User: The target is a CHC2 zinc finger domain-containing protein from Brevibacillus laterosporus. Its site spans strands, adjoining loops and helices.

Target: MRDQLSVEDVKMNVDILDVIQEYVILRKSGRNYVGLCPFHSEKTGSFNVNQQEQFFKCFGCGEGGVVFTFLMKITSEPFAVVLKMLRERQENGIKRVTEGSIKKSTKKLPDKELHQISTSLA

Starting minibinder: LLRFRRRVRDARNARELYRYFRSLESEEARELFAAALYEAASRGGSGDPAVRRIAEAAFELLSEAAEEGDPDAETFMRFMRRGAEAELERLLSQ

A model of the two together, with the target as the first chain:
Amino acid sequence: MRDQLSVEDVKMNVDILDVIQEYVILRKSGRNYVGLCPFHSEKTGSFNVNQQEQFFKCFGCGEGGVVFTFLMKITSEPFAVVLKMLRERQENGIKRVTEGSIKKSTKKLPDKELHQISTSLA
Amino acid sequence: LLRFRRRVRDARNARELYRYFRSLESEEARELFAAALYEAASRGGSGDPAVRRIAEAAFELLSEAAEEGDPDAETFMRFMRRGAEAELERLLSQ
């Protein structure tokens, strides 16, 4: 029961793109981010991250899932360890934001602002 | 689900899959079709590389349509998320 609430809290507050970018070089391609899959060898990027819907899918090897899935596969750690990693990430990066005011600047609107960052280099 | 798996398997190109998705009238049918497409592109799916390539092309076509604001394509992307969540559930039940 408490673990389920922690899972939902992580889902709402952790951006899969931020996590995956620590492991994979991604470039924006429309509303998706594309790169070389870390789970198999390939020359053409078939590893896709959808930030809006918070999932990844590699069409080259078939691996896919949500942020927990990615971390379990890339670190080879069980779910409980990955959940702890993500909760600690929130504390280091979002702790002050989530205390008392969950909606302040936690809603990054990735469809527009992220697109501008990718194309404008501003 | 078996009917949608066959449609994905037998499609000749991504446009056929896109048109078929749009022709489905219920959200439940659309969700099952998106799940079948996600499954076909997974390691435990059809296993046929040609099917995976067509699924990828359909994903790209729908992603471009979603970027242009097509509400059907946006719905498809939400249903792909449910396929991704189901993958986690399978891992946790092992």

How are mutants judged?

Expert: Each is compared with the template, the best design so far. All structures and outcomes here are predicted, and none is measured. Substituted residues are the binder's; the partners they touch are the target's.

User: What about glutamine in place of Arg81 and leucine in place of Ala84?

Expert: Both sit in helix 5 against target Phe55, and Arg81 hydrogen-bonds to the Glu53 and Gln54 backbones. The mutant badly underperforms in silico. No reliable binding mode emerges; lost bonds or crowding could be responsible.

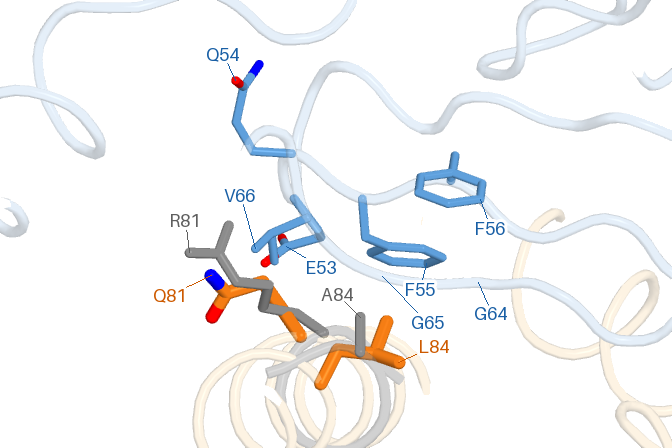
Leu84 and Gln81 near target Phe55 and Gly65, with old side chains gray, new ones orange and target residues blue. The close-ups each come from a single predicted structure, whose polar contacts are dashed; the description keeps to bonds found in a majority of the models.

User: Asparagine in place of Phe59 and tyrosine in place of Leu92?

Expert: Binder Phe59, in helix 4, meets target Asn32, Asn48, Phe55 and Phe59; Leu92 meets Met72 and Phe79. The pair is predicted to be severely damaging. Docking becomes uncertain, perhaps through lost aromatic packing.

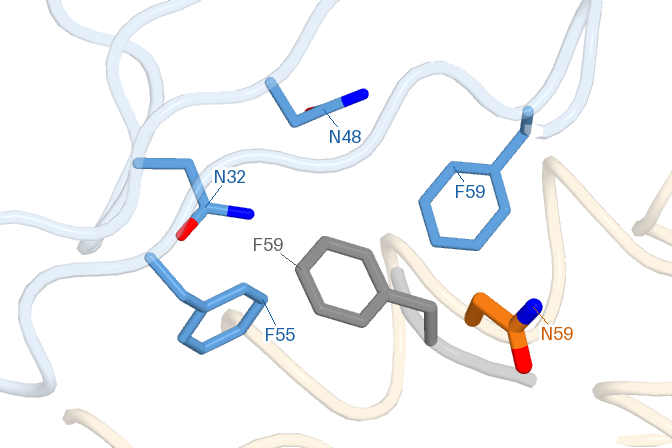
Asn59 with target Asn32, Asn48, Phe55 and Phe59.

User: Serine in place of Ala41 and lysine in place of Met77?

Expert: Ala41, in helix 3, rests on target Phe59; Met77 grazes Asn50, Glu53 and Phe55. The modelled interface deteriorates sharply. Contacts are unresolved, but added polarity may suit these rings poorly.

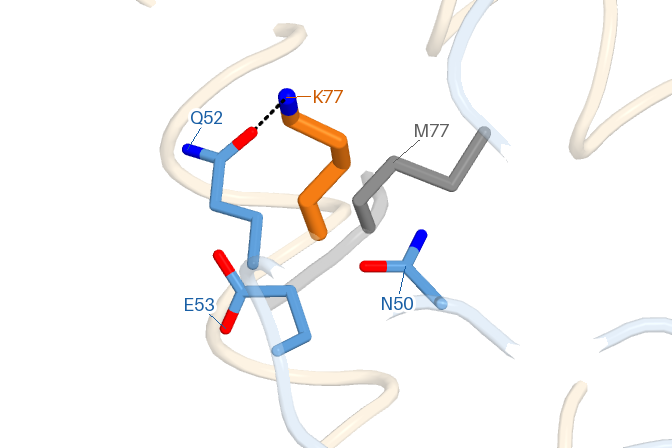
Lys77 with target Asn50, Gln52 and Glu53.

User: Histidine in place of Glu87 and tyrosine in place of Leu92?

Expert: Glu87 skims Gly64, while Leu92 lies against Met72 and Phe79. This is predicted to destabilize the complex greatly. Neither Tyr92 mutant docks convincingly, suggesting excess bulk, though neither isolates it.

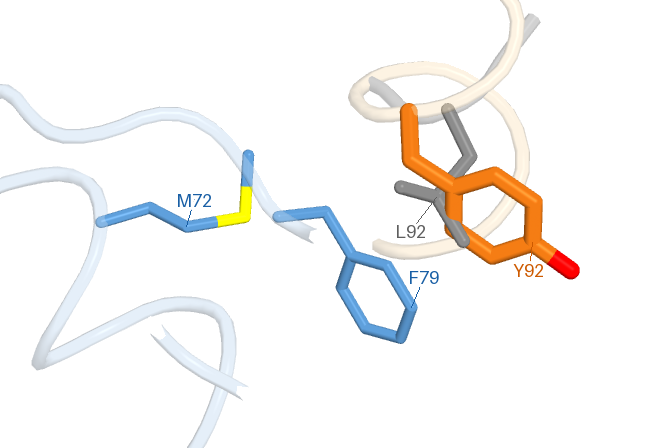
Tyr92 with target Met72 and Phe79.

User: Leucine in place of Glu87 and isoleucine in place of Leu92?

Expert: From those same contacts, the mutant underperforms in silico. Leu87 still skims Gly64; Ile92 keeps Phe79 but loses Met72, possibly because it branches differently.

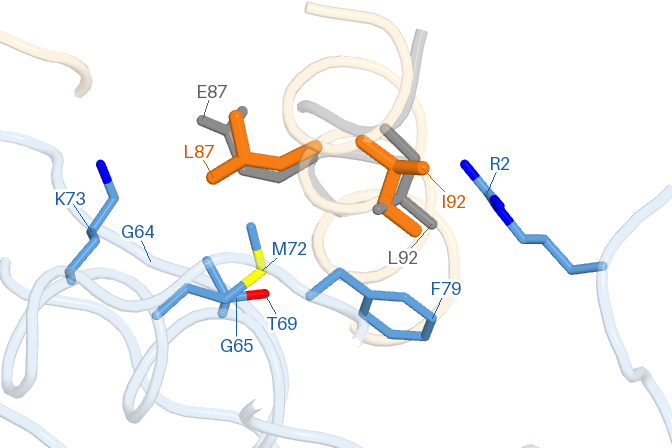
Ile92 and Leu87 with target Gly64, Met72 and Phe79.

User: Leucine in place of Ser42 and phenylalanine in place of Glu87?

Expert: Loop residue Ser42 hydrogen-bonds to Lys57; Glu87 hardly reaches Gly64. The substitutions are predicted to be very damaging. No dependable placement results, perhaps partly because leucine's side chain cannot hydrogen-bond.

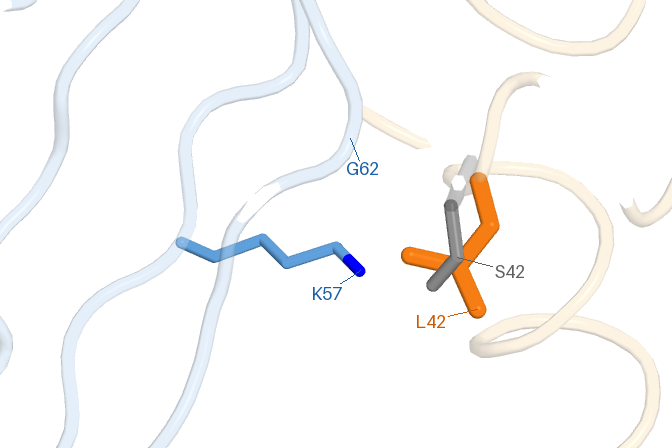
Leu42 with target Lys57 and Gly62.

User: Proline in place of Arg43 and arginine in place of Glu74?

Expert: Arg43 brushes Cys61, and Glu74 has no steady partner. This mutant outperforms in silico and becomes the template. Pro43 rests on Gly62, Arg74 grazes Gln52, and binder Ala55 gains target Phe59. Proline may steady the loop, though either substitution could be responsible.

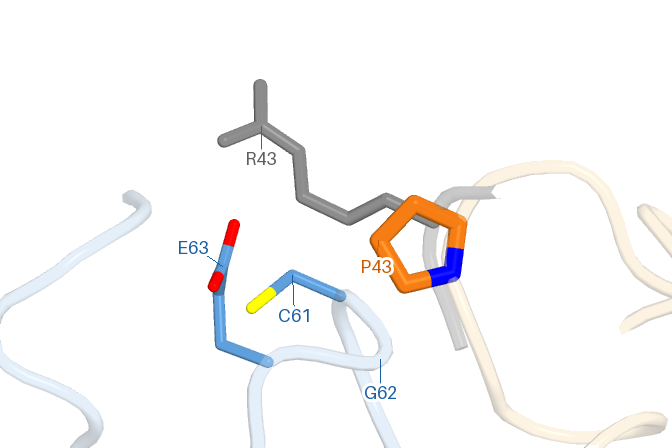
Pro43 with target Cys61, Gly62 and Glu63.

User: Aspartate in place of Glu64 and isoleucine in place of Arg81?

Expert: Glu64 touches Arg31; Arg81 bonds to the Glu53 backbone and covers Phe55 and Val66. The modelled interface deteriorates greatly. Asp64 adds a bond to Arg31's backbone, but Ile81 loses its hydrogen bond and Val66, which probably costs more.

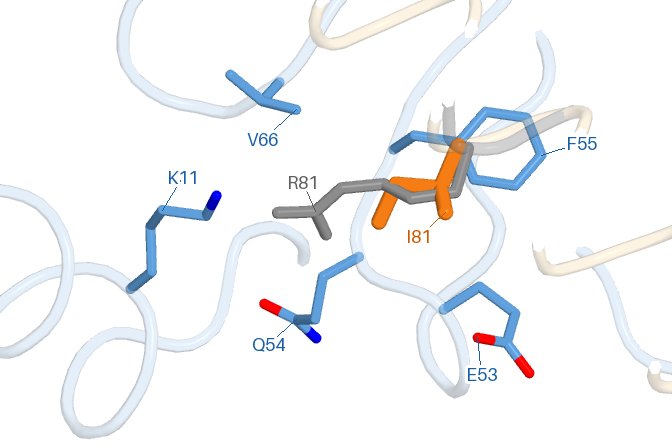
Ile81 with target Glu53, Phe55 and Val66.

User: Lysine in place of Glu64 and glutamine in place of Leu92?

Expert: The originals contact Arg31 and Phe79, respectively. The pair is predicted to destabilize the complex. Lys64 leaves Arg31, plausibly repelled, while Gln92 offers Phe79 a more polar neighbor.

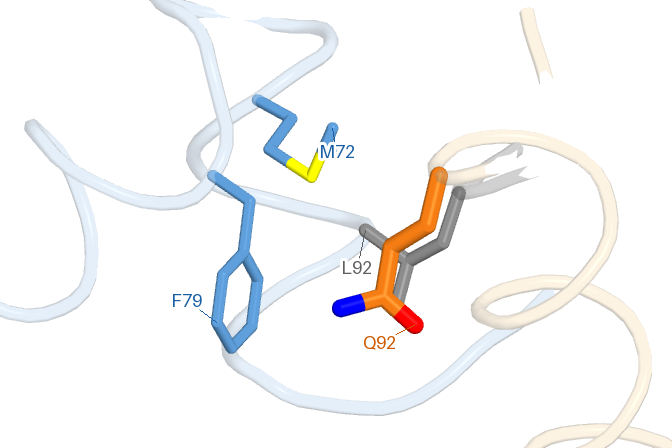
Gln92 with target Met72 and Phe79.

User: Glutamate in place of Ala41 and isoleucine in place of Met80?

Expert: Ala41 touches target Phe59 and shares a backbone hydrogen bond with Gly62; Met80 meets Phe55. In silico, the mutant underperforms heavily. Both ring contacts persist, but that bond disappears, and binder Ser42 and Pro43 lose contacts, suggesting glutamate displaces the loop.

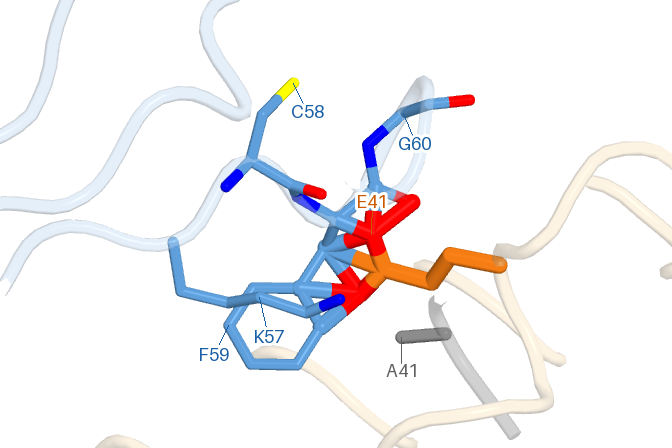
Glu41 with target Lys57 and Phe59.

User: Tryptophan in place of Arg81 and glycine in place of Ala84?

Expert: Both originals touch Phe55, with Ala84 also against Gly65. Severe damage is predicted. The binder has no trustworthy placement; tryptophan may not fit, and glycine may loosen the helix.

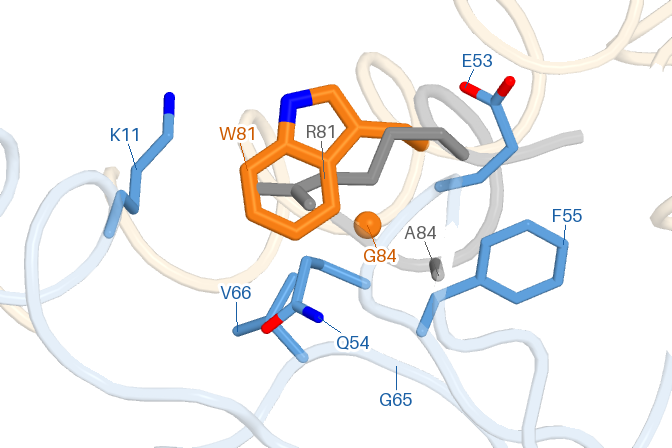
Trp81 and Gly84 with target Phe55, Gly65 and Val66.

User: Tryptophan in place of Tyr38 and threonine in place of Ala41?

Expert: Tyr38 lies along Lys57, and Ala41 meets target Phe59 and Gly62. The modelled interface improves, so both substitutions join the template. Trp38 additionally reaches Phe55 and Gly64, while Thr41 trades the Gly62 bond for hydrogen bonds to Lys57. The broader ring and added hydroxyl may both help.

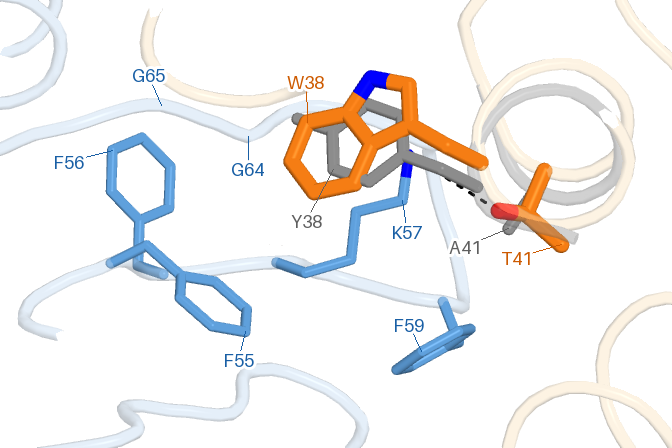
Trp38 and Thr41 with target Phe55, Lys57 and Phe59.

User: Glutamine in place of Phe59 and aspartate in place of Glu87?

Expert: Binder Phe59 spans target Asn32, Asn48, Phe55 and Phe59; Glu87 brushes Gly64 and Thr69. This is predicted to be damaging. Asp87 stays peripheral and Gln59 retains only target Phe59, again suggesting the binder's ring matters.

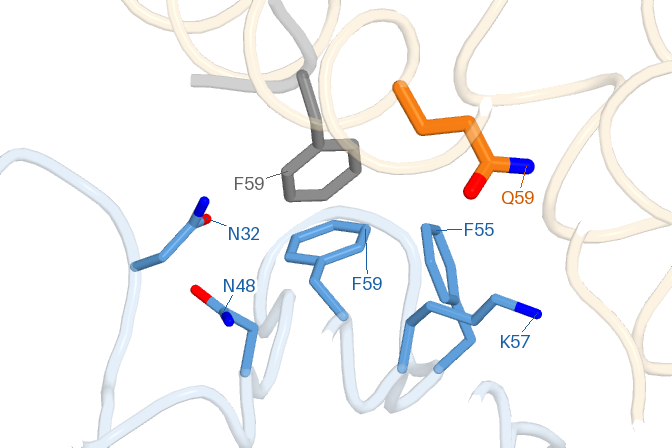
Gln59 with target Asn32, Phe55 and Phe59.

User: Glycine in place of Arg52 and aspartate in place of Glu85?

Expert: Arg52 skims target Phe59 through Gly62; Glu85 grazes Lys11 and Val66. The pair is predicted to stabilize the complex and is carried forward. Both new residues make little contact, but binder Thr41 regains Gly62 and binder Arg81 regains Phe55. Removing arginine's bulk might let neighbors settle.

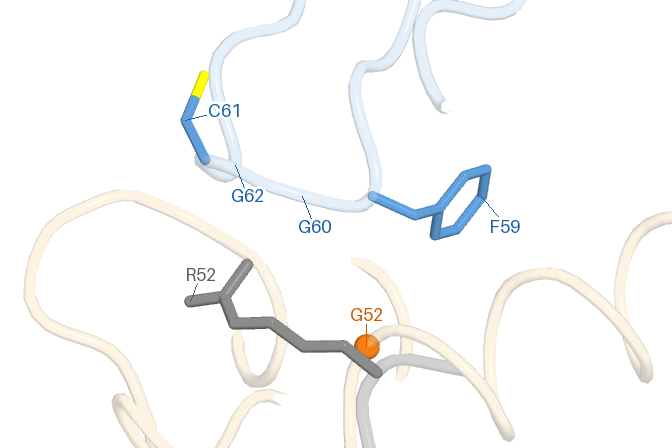
Gly52 with target Phe59 through Gly62.

User: Lysine in place of Gly47 and asparagine in place of Leu88?

Expert: Gly47 has no regular partner; Leu88 touches Val66 and Phe68. Both together are predicted to be tolerated, with little change, so the template stays. Lys47 remains free, and Asn88's new hydrogen bonds to Thr69 may offset losing Phe68.

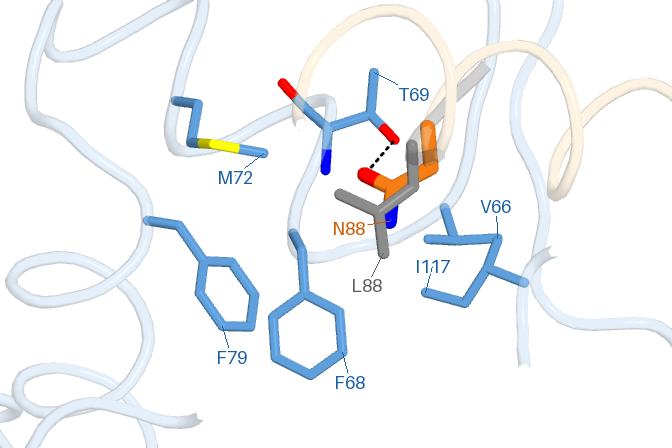
Asn88 with target Val66, Phe68 and Thr69.

User: Glutamate in place of Ala55 and arginine in place of Glu67?

Expert: Ala55 meets target Phe59, and Glu67 forms a salt bridge with Arg31. The modelled interface deteriorates. Glu55 keeps its contact, but Arg67 puts positive charge beside Arg31, probably turning attraction into repulsion.

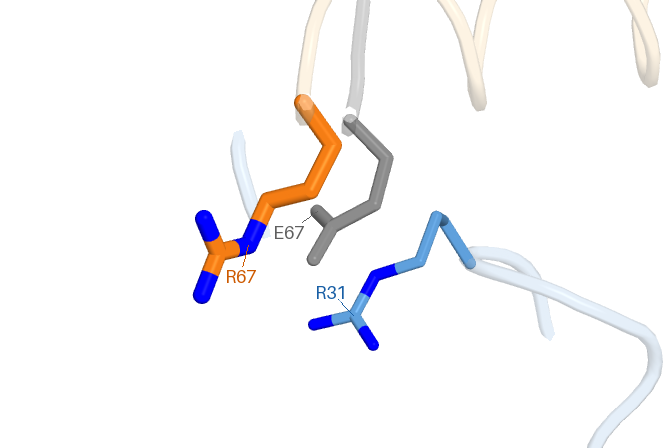
Arg67 with target Arg31.

User: Lysine in place of Trp38 and aspartate in place of Ser42?

Expert: Trp38 covers Phe55, Lys57 and Gly64; Ser42 bonds to Lys57. The mutant underperforms in silico by a wide margin. Asp42 forms a salt bridge with Lys57, but Lys38 hardly reaches the target, so lost packing likely dominates.

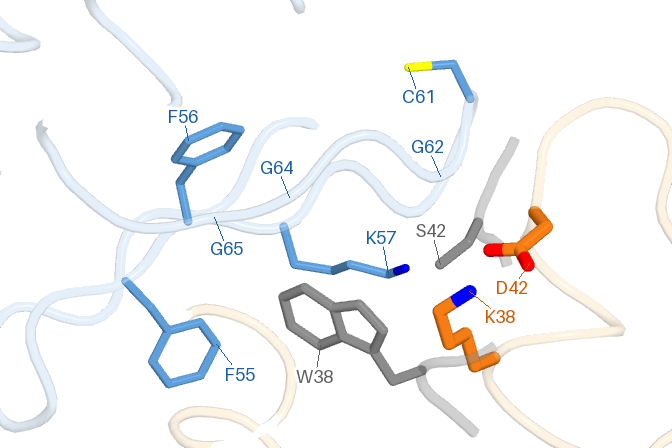
Lys38 and Asp42 with target Phe55, Lys57 and Gly64.

User: Asparagine in place of Glu56 and leucine in place of Arg81?

Expert: Glu56 bonds to Asn48 and touches target Phe59; Arg81 engages Glu53, Phe55 and Val66. The pair is predicted to destabilize the complex. Asn56 preserves its contacts while Leu81 keeps only Phe55, pointing to the missing arginine.

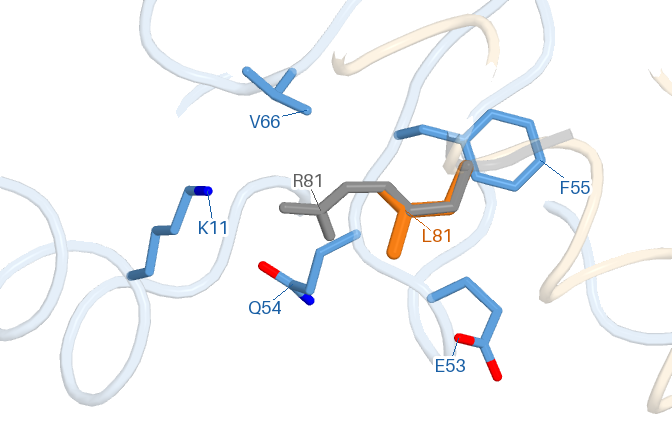
Leu81 with target Glu53, Phe55 and Val66.

User: Which design is best overall?

Expert: The template carrying Trp38, Thr41, Pro43, Gly52, Arg74 and Asp85, which far outperforms the start in silico and has a confidently predicted interface.

Final sequence: LLRFRRRVRDARNARELYRYFRSLESEEARELFAAALWEATSPGGSGDPAVGRIAEAAFELLSEAAEEGDPDARTFMRFMRRGADAELERLLSQ

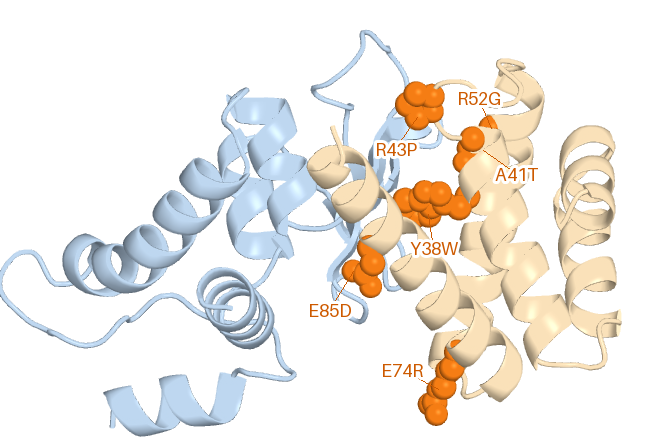
The final complex, with the target pale blue, the binder pale orange and substituted side chains as orange spheres.

User: What does this target want from a binder?

Expert: The predictions favor covering target Phe55 and Phe59 with aromatic binder residues Trp38 and Phe59, supported by Met80 and a small Ala84, with Leu92 against target Met72 and Phe79. They favor compact hydroxyl side chains at binder positions 41 and 42 for target Lys57, followed by proline; arginine at 81 for the target's Glu53 backbone; and an acid at 67 for target Arg31. Binder position 88 appears more forgiving.

They disfavor removing the binder's interface rings or Arg81, adding bulk at 42, 84 or 92, and placing glutamate at 41 or positive charge near target Arg31. Because the substitutions come in pairs, each single-position preference remains an inference.